# Side-chain requirements of a minibinder for the molybdopterin synthase catalytic subunit

This site on the molybdopterin synthase catalytic subunit posed a mixed chemical problem. Exposed methionines and aromatic rings lay among acidic and basic side chains, so a binder had to cover nonpolar surface while providing for the charges beside it.

Target sequence: MADIDVKLLPETLDPVHEHAAFLACFGHLGAVTAFTGVVRAAAKDAIVDYLYLDWYPGMTEASMTAIAEMAAERFDVAALVIRHRCAEVKSGQPVVFVAAASAHRRAAFEAVDYMMDRLKSEAALWKREVGPEIDRWIEPTGKDAEDLQRWSKP

Starting 92-residue minibinder: QKNRYKRYIEKYASYLEALKEWAKKKKRPGIDKERLEELIEEAEDILDISEKGGYTEDSFFALARLLKAILRIIFLFDQDETREFFLKILRR

All structures and binding effects described here were computed, and none is an experimental observation. Each step introduced mutations into the parent, the best binder up to that point, and was compared with it.

## 1. Tyr5→Lys and Glu57→Ile

Tyr5→Lys with Glu57→Ile left predicted affinity about unchanged, and the parent was kept. In helix 1, Lys5 traded contact with target Met70 for a salt bridge to Glu73. In helix 3, Ile57 reached Met70 but gave up a salt bridge to target Arg74 and a hydrogen bond to Tyr114. These exchanges may have cancelled.

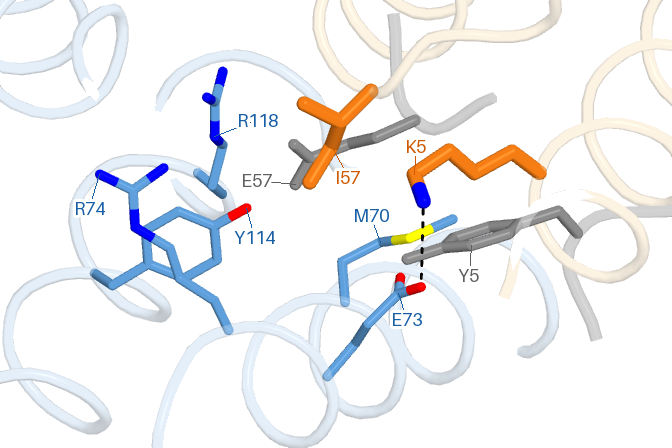
Tyr5→Lys and Glu57→Ile near target Met70, Glu73 and Arg74, with old side chains gray, new ones orange and target residues blue. Throughout, dashed lines are the polar contacts of just the one model drawn; the text goes by what most predictions agree on, which may be fewer bonds.

## 2. Tyr5→Arg

With Tyr5→Arg, predicted affinity rose, and the variant became the parent. Arginine preserved the contact with target Met70 and added a salt bridge to Glu73. Its long side chain apparently served both the nonpolar and the acidic neighbor, whereas lysine had engaged only the acid.

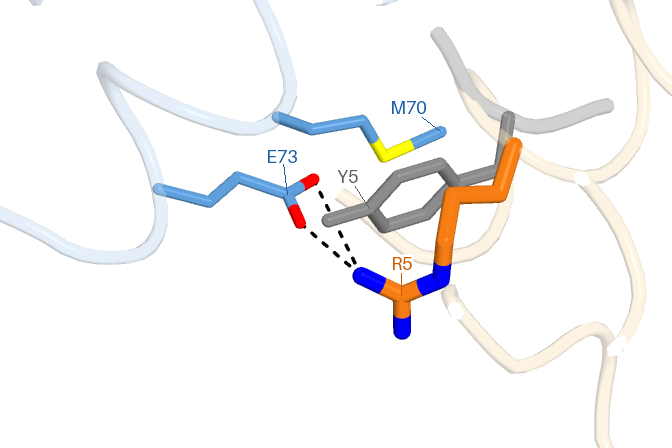
Tyr5→Arg beside target Met70 and Glu73.

## 3. Arg4→Lys and Tyr15→Gly

The variant carrying Arg4→Lys and Tyr15→Gly, both in helix 1, was predicted to bind worse and was discarded. Arg4 had formed a salt bridge with target Glu69, which lysine only grazed. Glycine removed the ring lying against target Met59 and may also have loosened the helix. Either loss could have mattered.

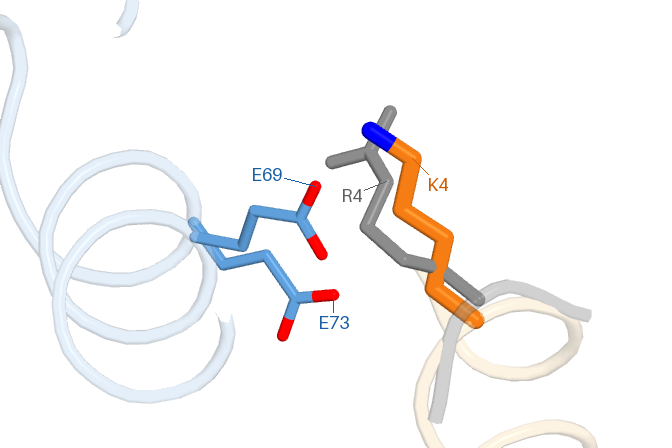
Arg4→Lys near target Glu69 and Glu73.

## 4. Arg83→Tyr

Arg83→Tyr, in helix 4, was computed to be unfavorable. Arginine had paired with target Asp54 and hydrogen-bonded to the Trp55 backbone. Tyrosine instead rested against target Tyr56 and Pro57, which seemingly did not repay the lost polar bonds.

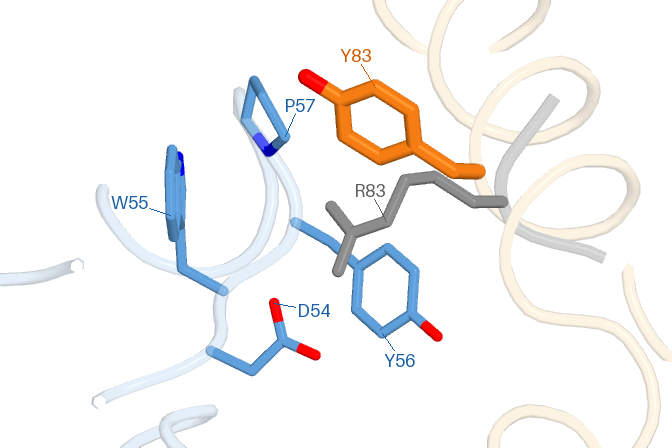
Arg83→Tyr with target Asp54, Trp55, Tyr56 and Pro57.

## 5. Phe60→Trp and Leu71→Thr

Predicted affinity fell sharply with Phe60→Trp and Leu71→Thr, and the variant could not be placed reliably on the target. In the parent's helix 3, Phe60 covered target Ala66 and Met70, while Leu71 met Tyr56, Met59 and Trp126. Crowding by tryptophan or a hydroxyl in nonpolar surroundings could have been responsible.

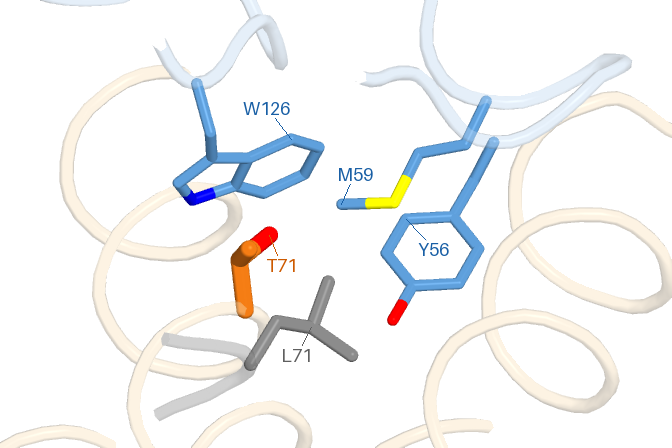
Leu71→Thr, superimposed on the parent's pose, with target Tyr56, Met59 and Trp126.

## 6. Lys68→Gln and Leu90→Met

Combining Lys68→Gln with Leu90→Met decreased predicted affinity. From helix 3, Lys68 had hydrogen-bonded to the target backbone at Ser121, Ala123 and Leu125. Glutamine bonded at Glu122 and Ala123 instead, and a neutral amide may suit backbone carbonyls less well than an ammonium group. Met90, in helix 4, only brushed the region of target Pro57 and Met59 that leucine had covered, so the cause remained ambiguous.

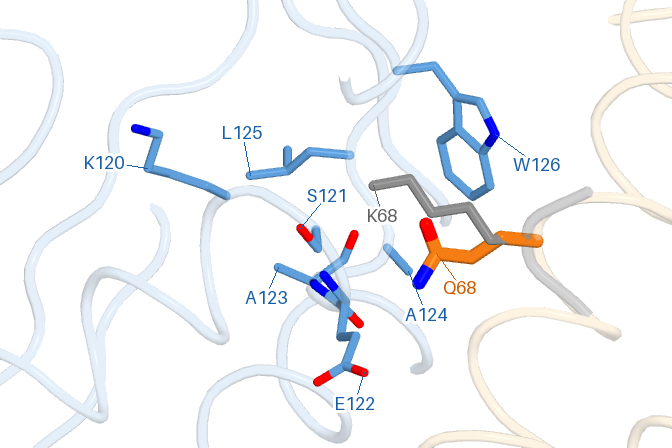
Lys68→Gln beside the target segment from Lys120 to Trp126.

## 7. Lys11→Tyr and Tyr15→Asp

Lys11→Tyr together with Tyr15→Asp was computed to be unfavorable. Position 11 lost only a marginal contact with target Ala62, while Asp15 scarcely reached Met59. A short carboxylate is a poor partner for methionine, making position 15 the likelier, though unproven, cause.

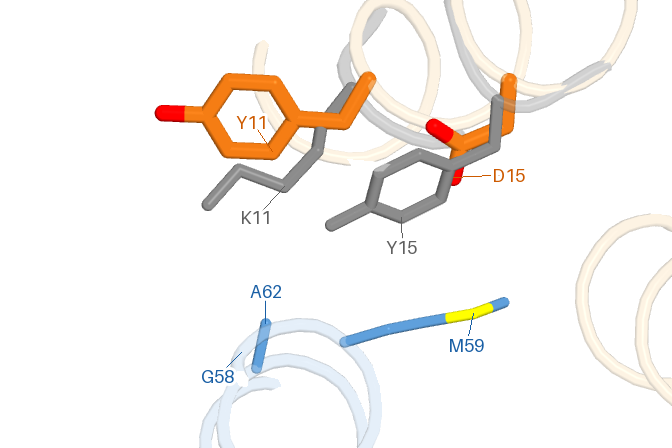
Lys11→Tyr and Tyr15→Asp near target Gly58, Met59 and Ala62.

## 8. Arg72→Ile and Phe86→Tyr

The Arg72→Ile, Phe86→Tyr variant was predicted to bind far worse, and no dependable complex emerged. Arg72, in helix 3, had lain against target Trp126 and Trp137 and paired with Glu139, a charge interaction isoleucine cannot make. Phe86, in helix 4, had contacted target Tyr56, where an added hydroxyl might not fit. Their effects could not be separated.

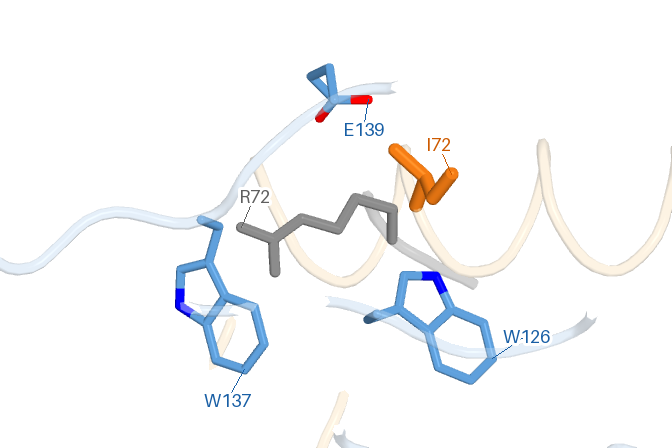
Arg72→Ile with target Trp126, Trp137 and Glu139.

## 9. Trp22→Tyr and Leu71→Val

Trp22→Tyr and Leu71→Val together increased predicted affinity, and both were carried forward. Neither residue at position 22 engaged the target consistently, and Val71 retained only target Tyr56 among leucine's partners. Binder Tyr15 gained a hydrogen bond to the Met59 backbone, and binder Arg72 switched from target Glu139 to Asp54. The binder may have settled differently, but the contacts did not clearly explain the gain.

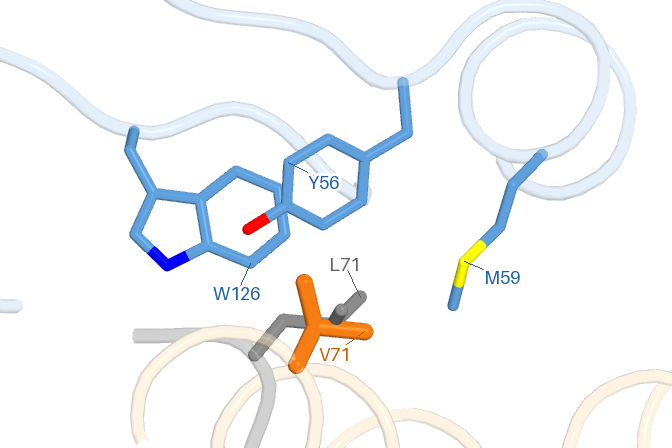
Leu71→Val with target Tyr56, Met59 and Trp126.

## 10. Tyr15→His

Tyr15→His caused a large fall in predicted affinity and left the binding geometry uncertain. Tyrosine had both covered target Met59 and hydrogen-bonded to its backbone. The shorter, more polar histidine presumably could not do both, a reading consistent with the glycine and aspartate variants.

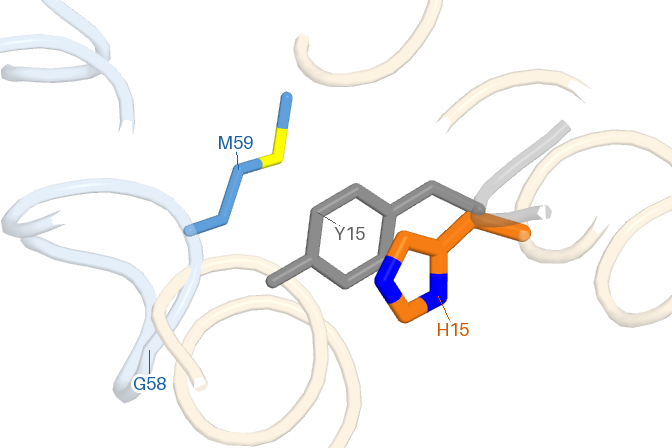
Tyr15→His, superimposed on the parent's pose, near target Gly58 and Met59.

## 11. Phe60→Val and Phe86→Ala

With Phe60→Val and Phe86→Ala, the binder was predicted to bind better and became the parent. Val60 lost target Met70 and only skimmed Ala66, while Ala86 kept Tyr56 and Pro57 but lost Met59. Binder Tyr15 additionally reached target Tyr56 and hydrogen-bonded to the Gly58 backbone. Removing bulk may have allowed closer seating, although neither mutation was tested alone.

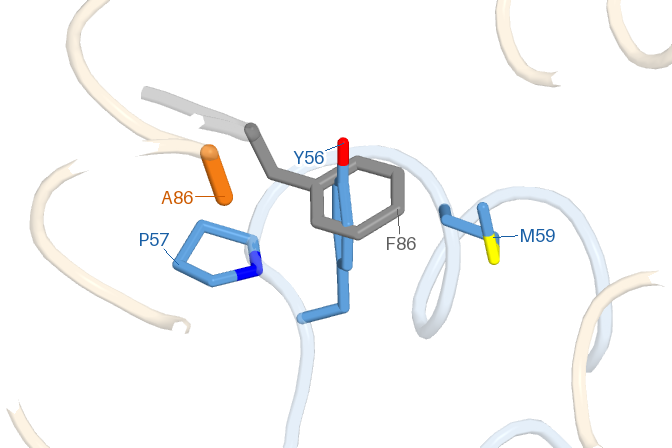
Phe86→Ala with target Tyr56, Pro57 and Met59.

## 12. Arg4→Leu

Arg4→Leu was computed to be strongly unfavorable. Arginine had lain against target Glu69, whereas leucine found no stable partner, and binder Tyr8, Gln79 and Arg83 also lost contacts. A positive charge near this acidic helix may have helped orient the whole binder.

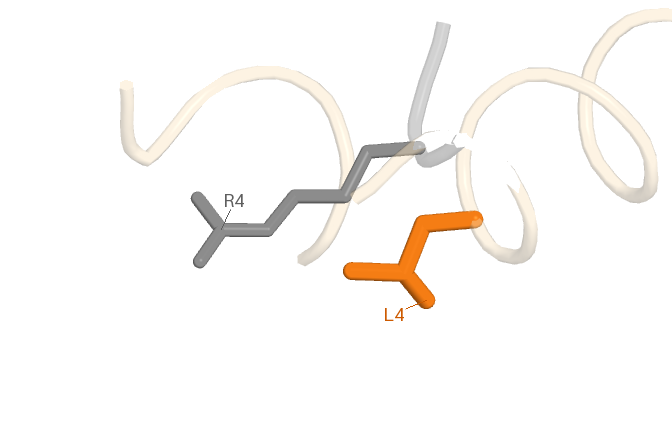
Arg4→Leu, with the parent superimposed on the new pose and no target residue near enough to draw.

## 13. Tyr8→Ile and Leu87→Glu

Predicted affinity held roughly level with Tyr8→Ile and Leu87→Glu, and neither was adopted. Ile8, in helix 1, still met target Ala66 and Glu69 but lost Ala62, Thr65 and the hydrogen bond to Glu69. Glu87, in helix 4, let go of target Pro57. New contacts from binder Arg4 and Val60 to target Met70 may have compensated.

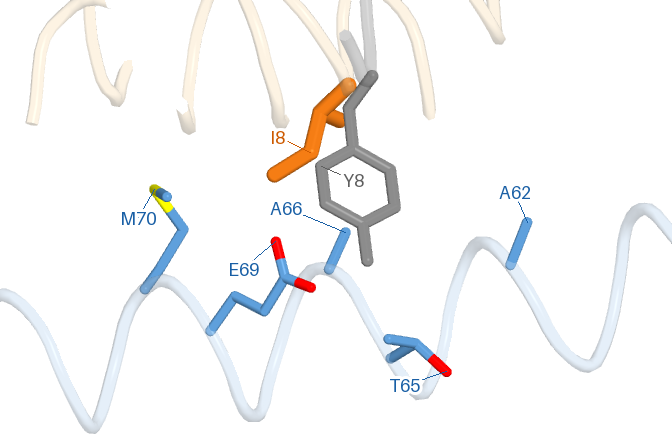
Tyr8→Ile along target Ala62, Thr65, Ala66, Glu69 and Met70.

## 14. Arg4→Lys and Leu90→Asn

Arg4→Lys paired with Leu90→Asn was computed to be about neutral, so the parent stood. Lys4 formed a salt bridge with target Glu69, while Asn90 lost leucine's contacts with Pro57 and Gly58. The tolerance of lysine fitted a need for charge at position 4 and cast suspicion on Tyr15→Gly in step 3.

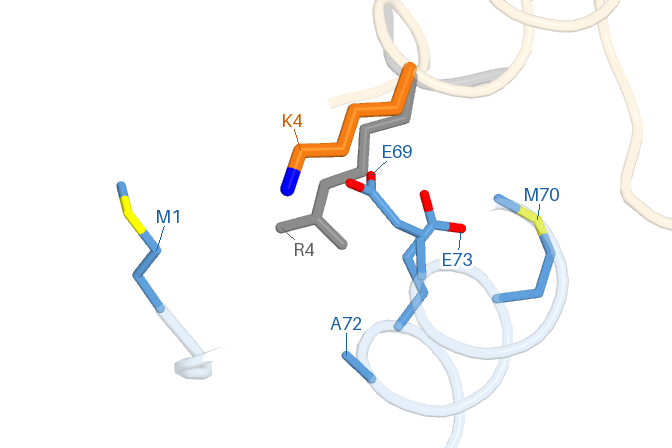
Arg4→Lys near target Glu69, Met70 and Glu73.

## 15. Leu87→Glu

On its own, Leu87→Glu lowered predicted affinity. Glutamate again failed to contact target Pro57, whose nonpolar ring probably favors leucine. Tyr8→Ile may therefore have masked this cost in step 13.

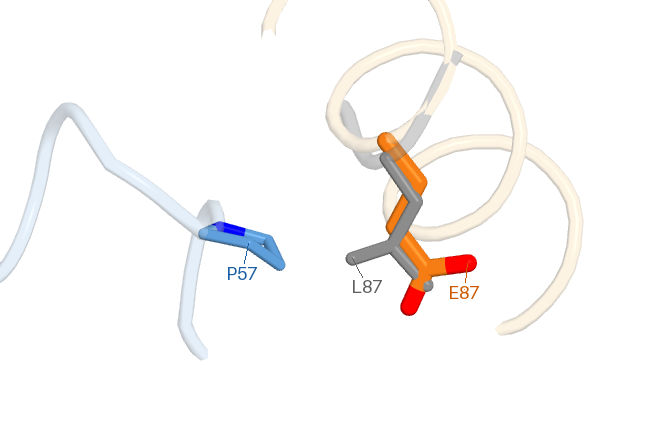
Leu87→Glu beside target Pro57.

## 16. Phe85→Leu

Predicted affinity decreased with Phe85→Leu in helix 4. Phenylalanine had rested against target Tyr56, which leucine hardly reached. Binder Tyr15 also lost Tyr56, although Leu19 gained it. The larger aromatic side chain seemed to cover this tyrosine better.

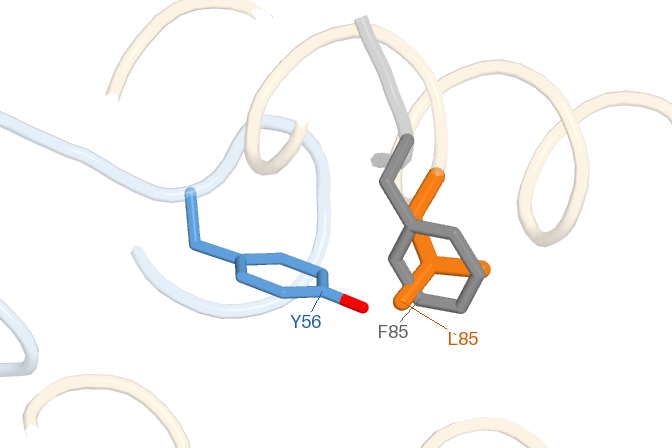
Phe85→Leu beside target Tyr56.

## 17. Gln1→Ser and Thr82→Ser

Gln1→Ser and Thr82→Ser made little difference to predicted affinity and were not retained. The terminal residue kept its hydrogen bond to target Glu73, as expected for a bond made through the binder's backbone. Ser82, in helix 4, lost contact with target Tyr56, though binder Leu90 gained one.

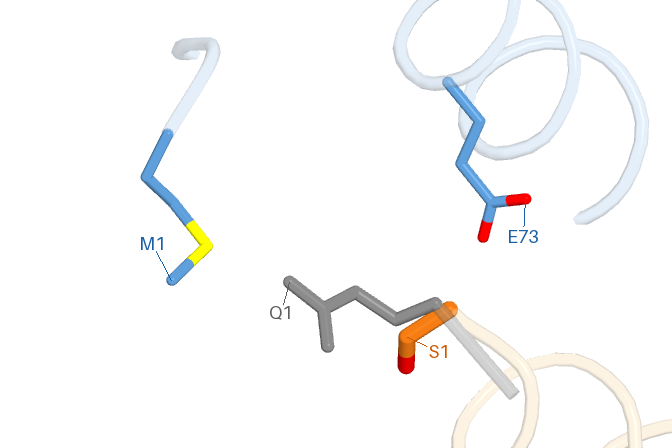
Gln1→Ser near target Met1 and Glu73.

## 18. Arg65→Met and Leu87→Val

Predicted affinity fell steeply with Arg65→Met and Leu87→Val. In helix 3, Met65 still touched target Glu122 but lost the salt bridge, a loss that relief from the nearby like charge of target Arg118 apparently did not offset. Val87 no longer reached target Pro57. Both mutations may have contributed.

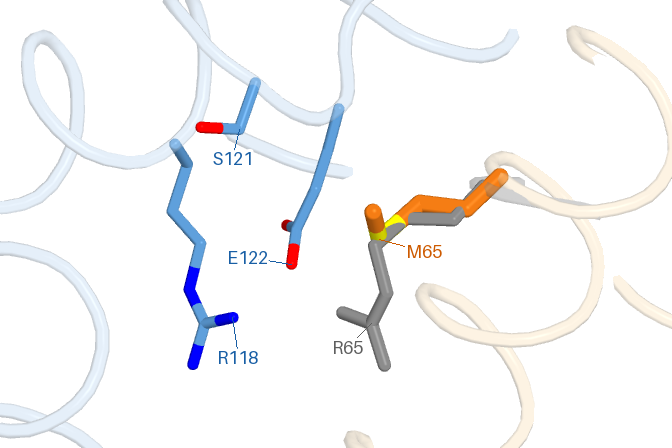
Arg65→Met with target Arg118, Ser121 and Glu122.

## What the predictions favored at this site

The best design came from step 11 and carried Tyr5→Arg, Trp22→Tyr, Phe60→Val, Leu71→Val and Phe86→Ala. It was predicted to bind far better than the starting binder, with a confidently modelled interface.

Final sequence: QKNRRKRYIEKYASYLEALKEYAKKKKRPGIDKERLEELIEEAEDILDISEKGGYTEDSVFALARLLKAIVRIIFLFDQDETREFALKILRR

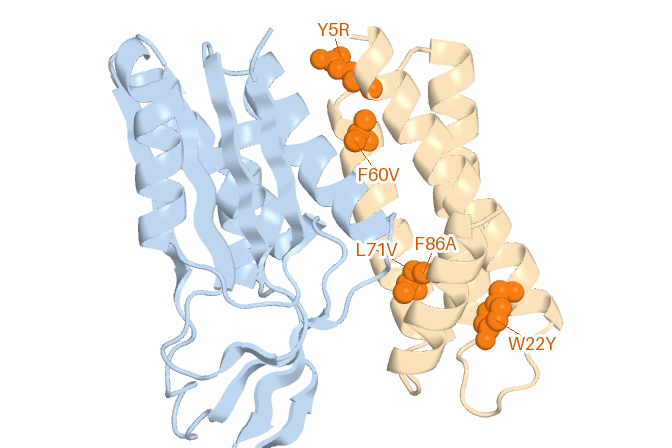
The final complex, with the target pale blue, the binder pale orange and side chains differing from the start as orange spheres.

Along the target's charged surface, the predictions favored a basic residue at binder position 4 near Glu69, Arg5 spanning Met70 and Glu73, and Arg83 paired with Asp54. Binder Arg65 opposite Glu122, Lys68 against the target backbone and Arg72 near Trp126 and Glu139 also appeared worth keeping, although each was changed only alongside another mutation. Binder Phe61, against target Ile67 and Met70, went untested.

Around target Tyr56, Pro57 and Met59, the predictions favored Tyr15, which combined nonpolar contact with backbone hydrogen bonding, together with Phe85 and Leu87. Smaller nonpolar residues at binder positions 60, 71 and 86 were favored within paired changes. The models argued against removing the charge at 4 or 83, shortening the side chain at 15 or 85 and placing an acid at 87. More tentatively, they disfavored added bulk at 60 and a hydroxyl at 71 or 86.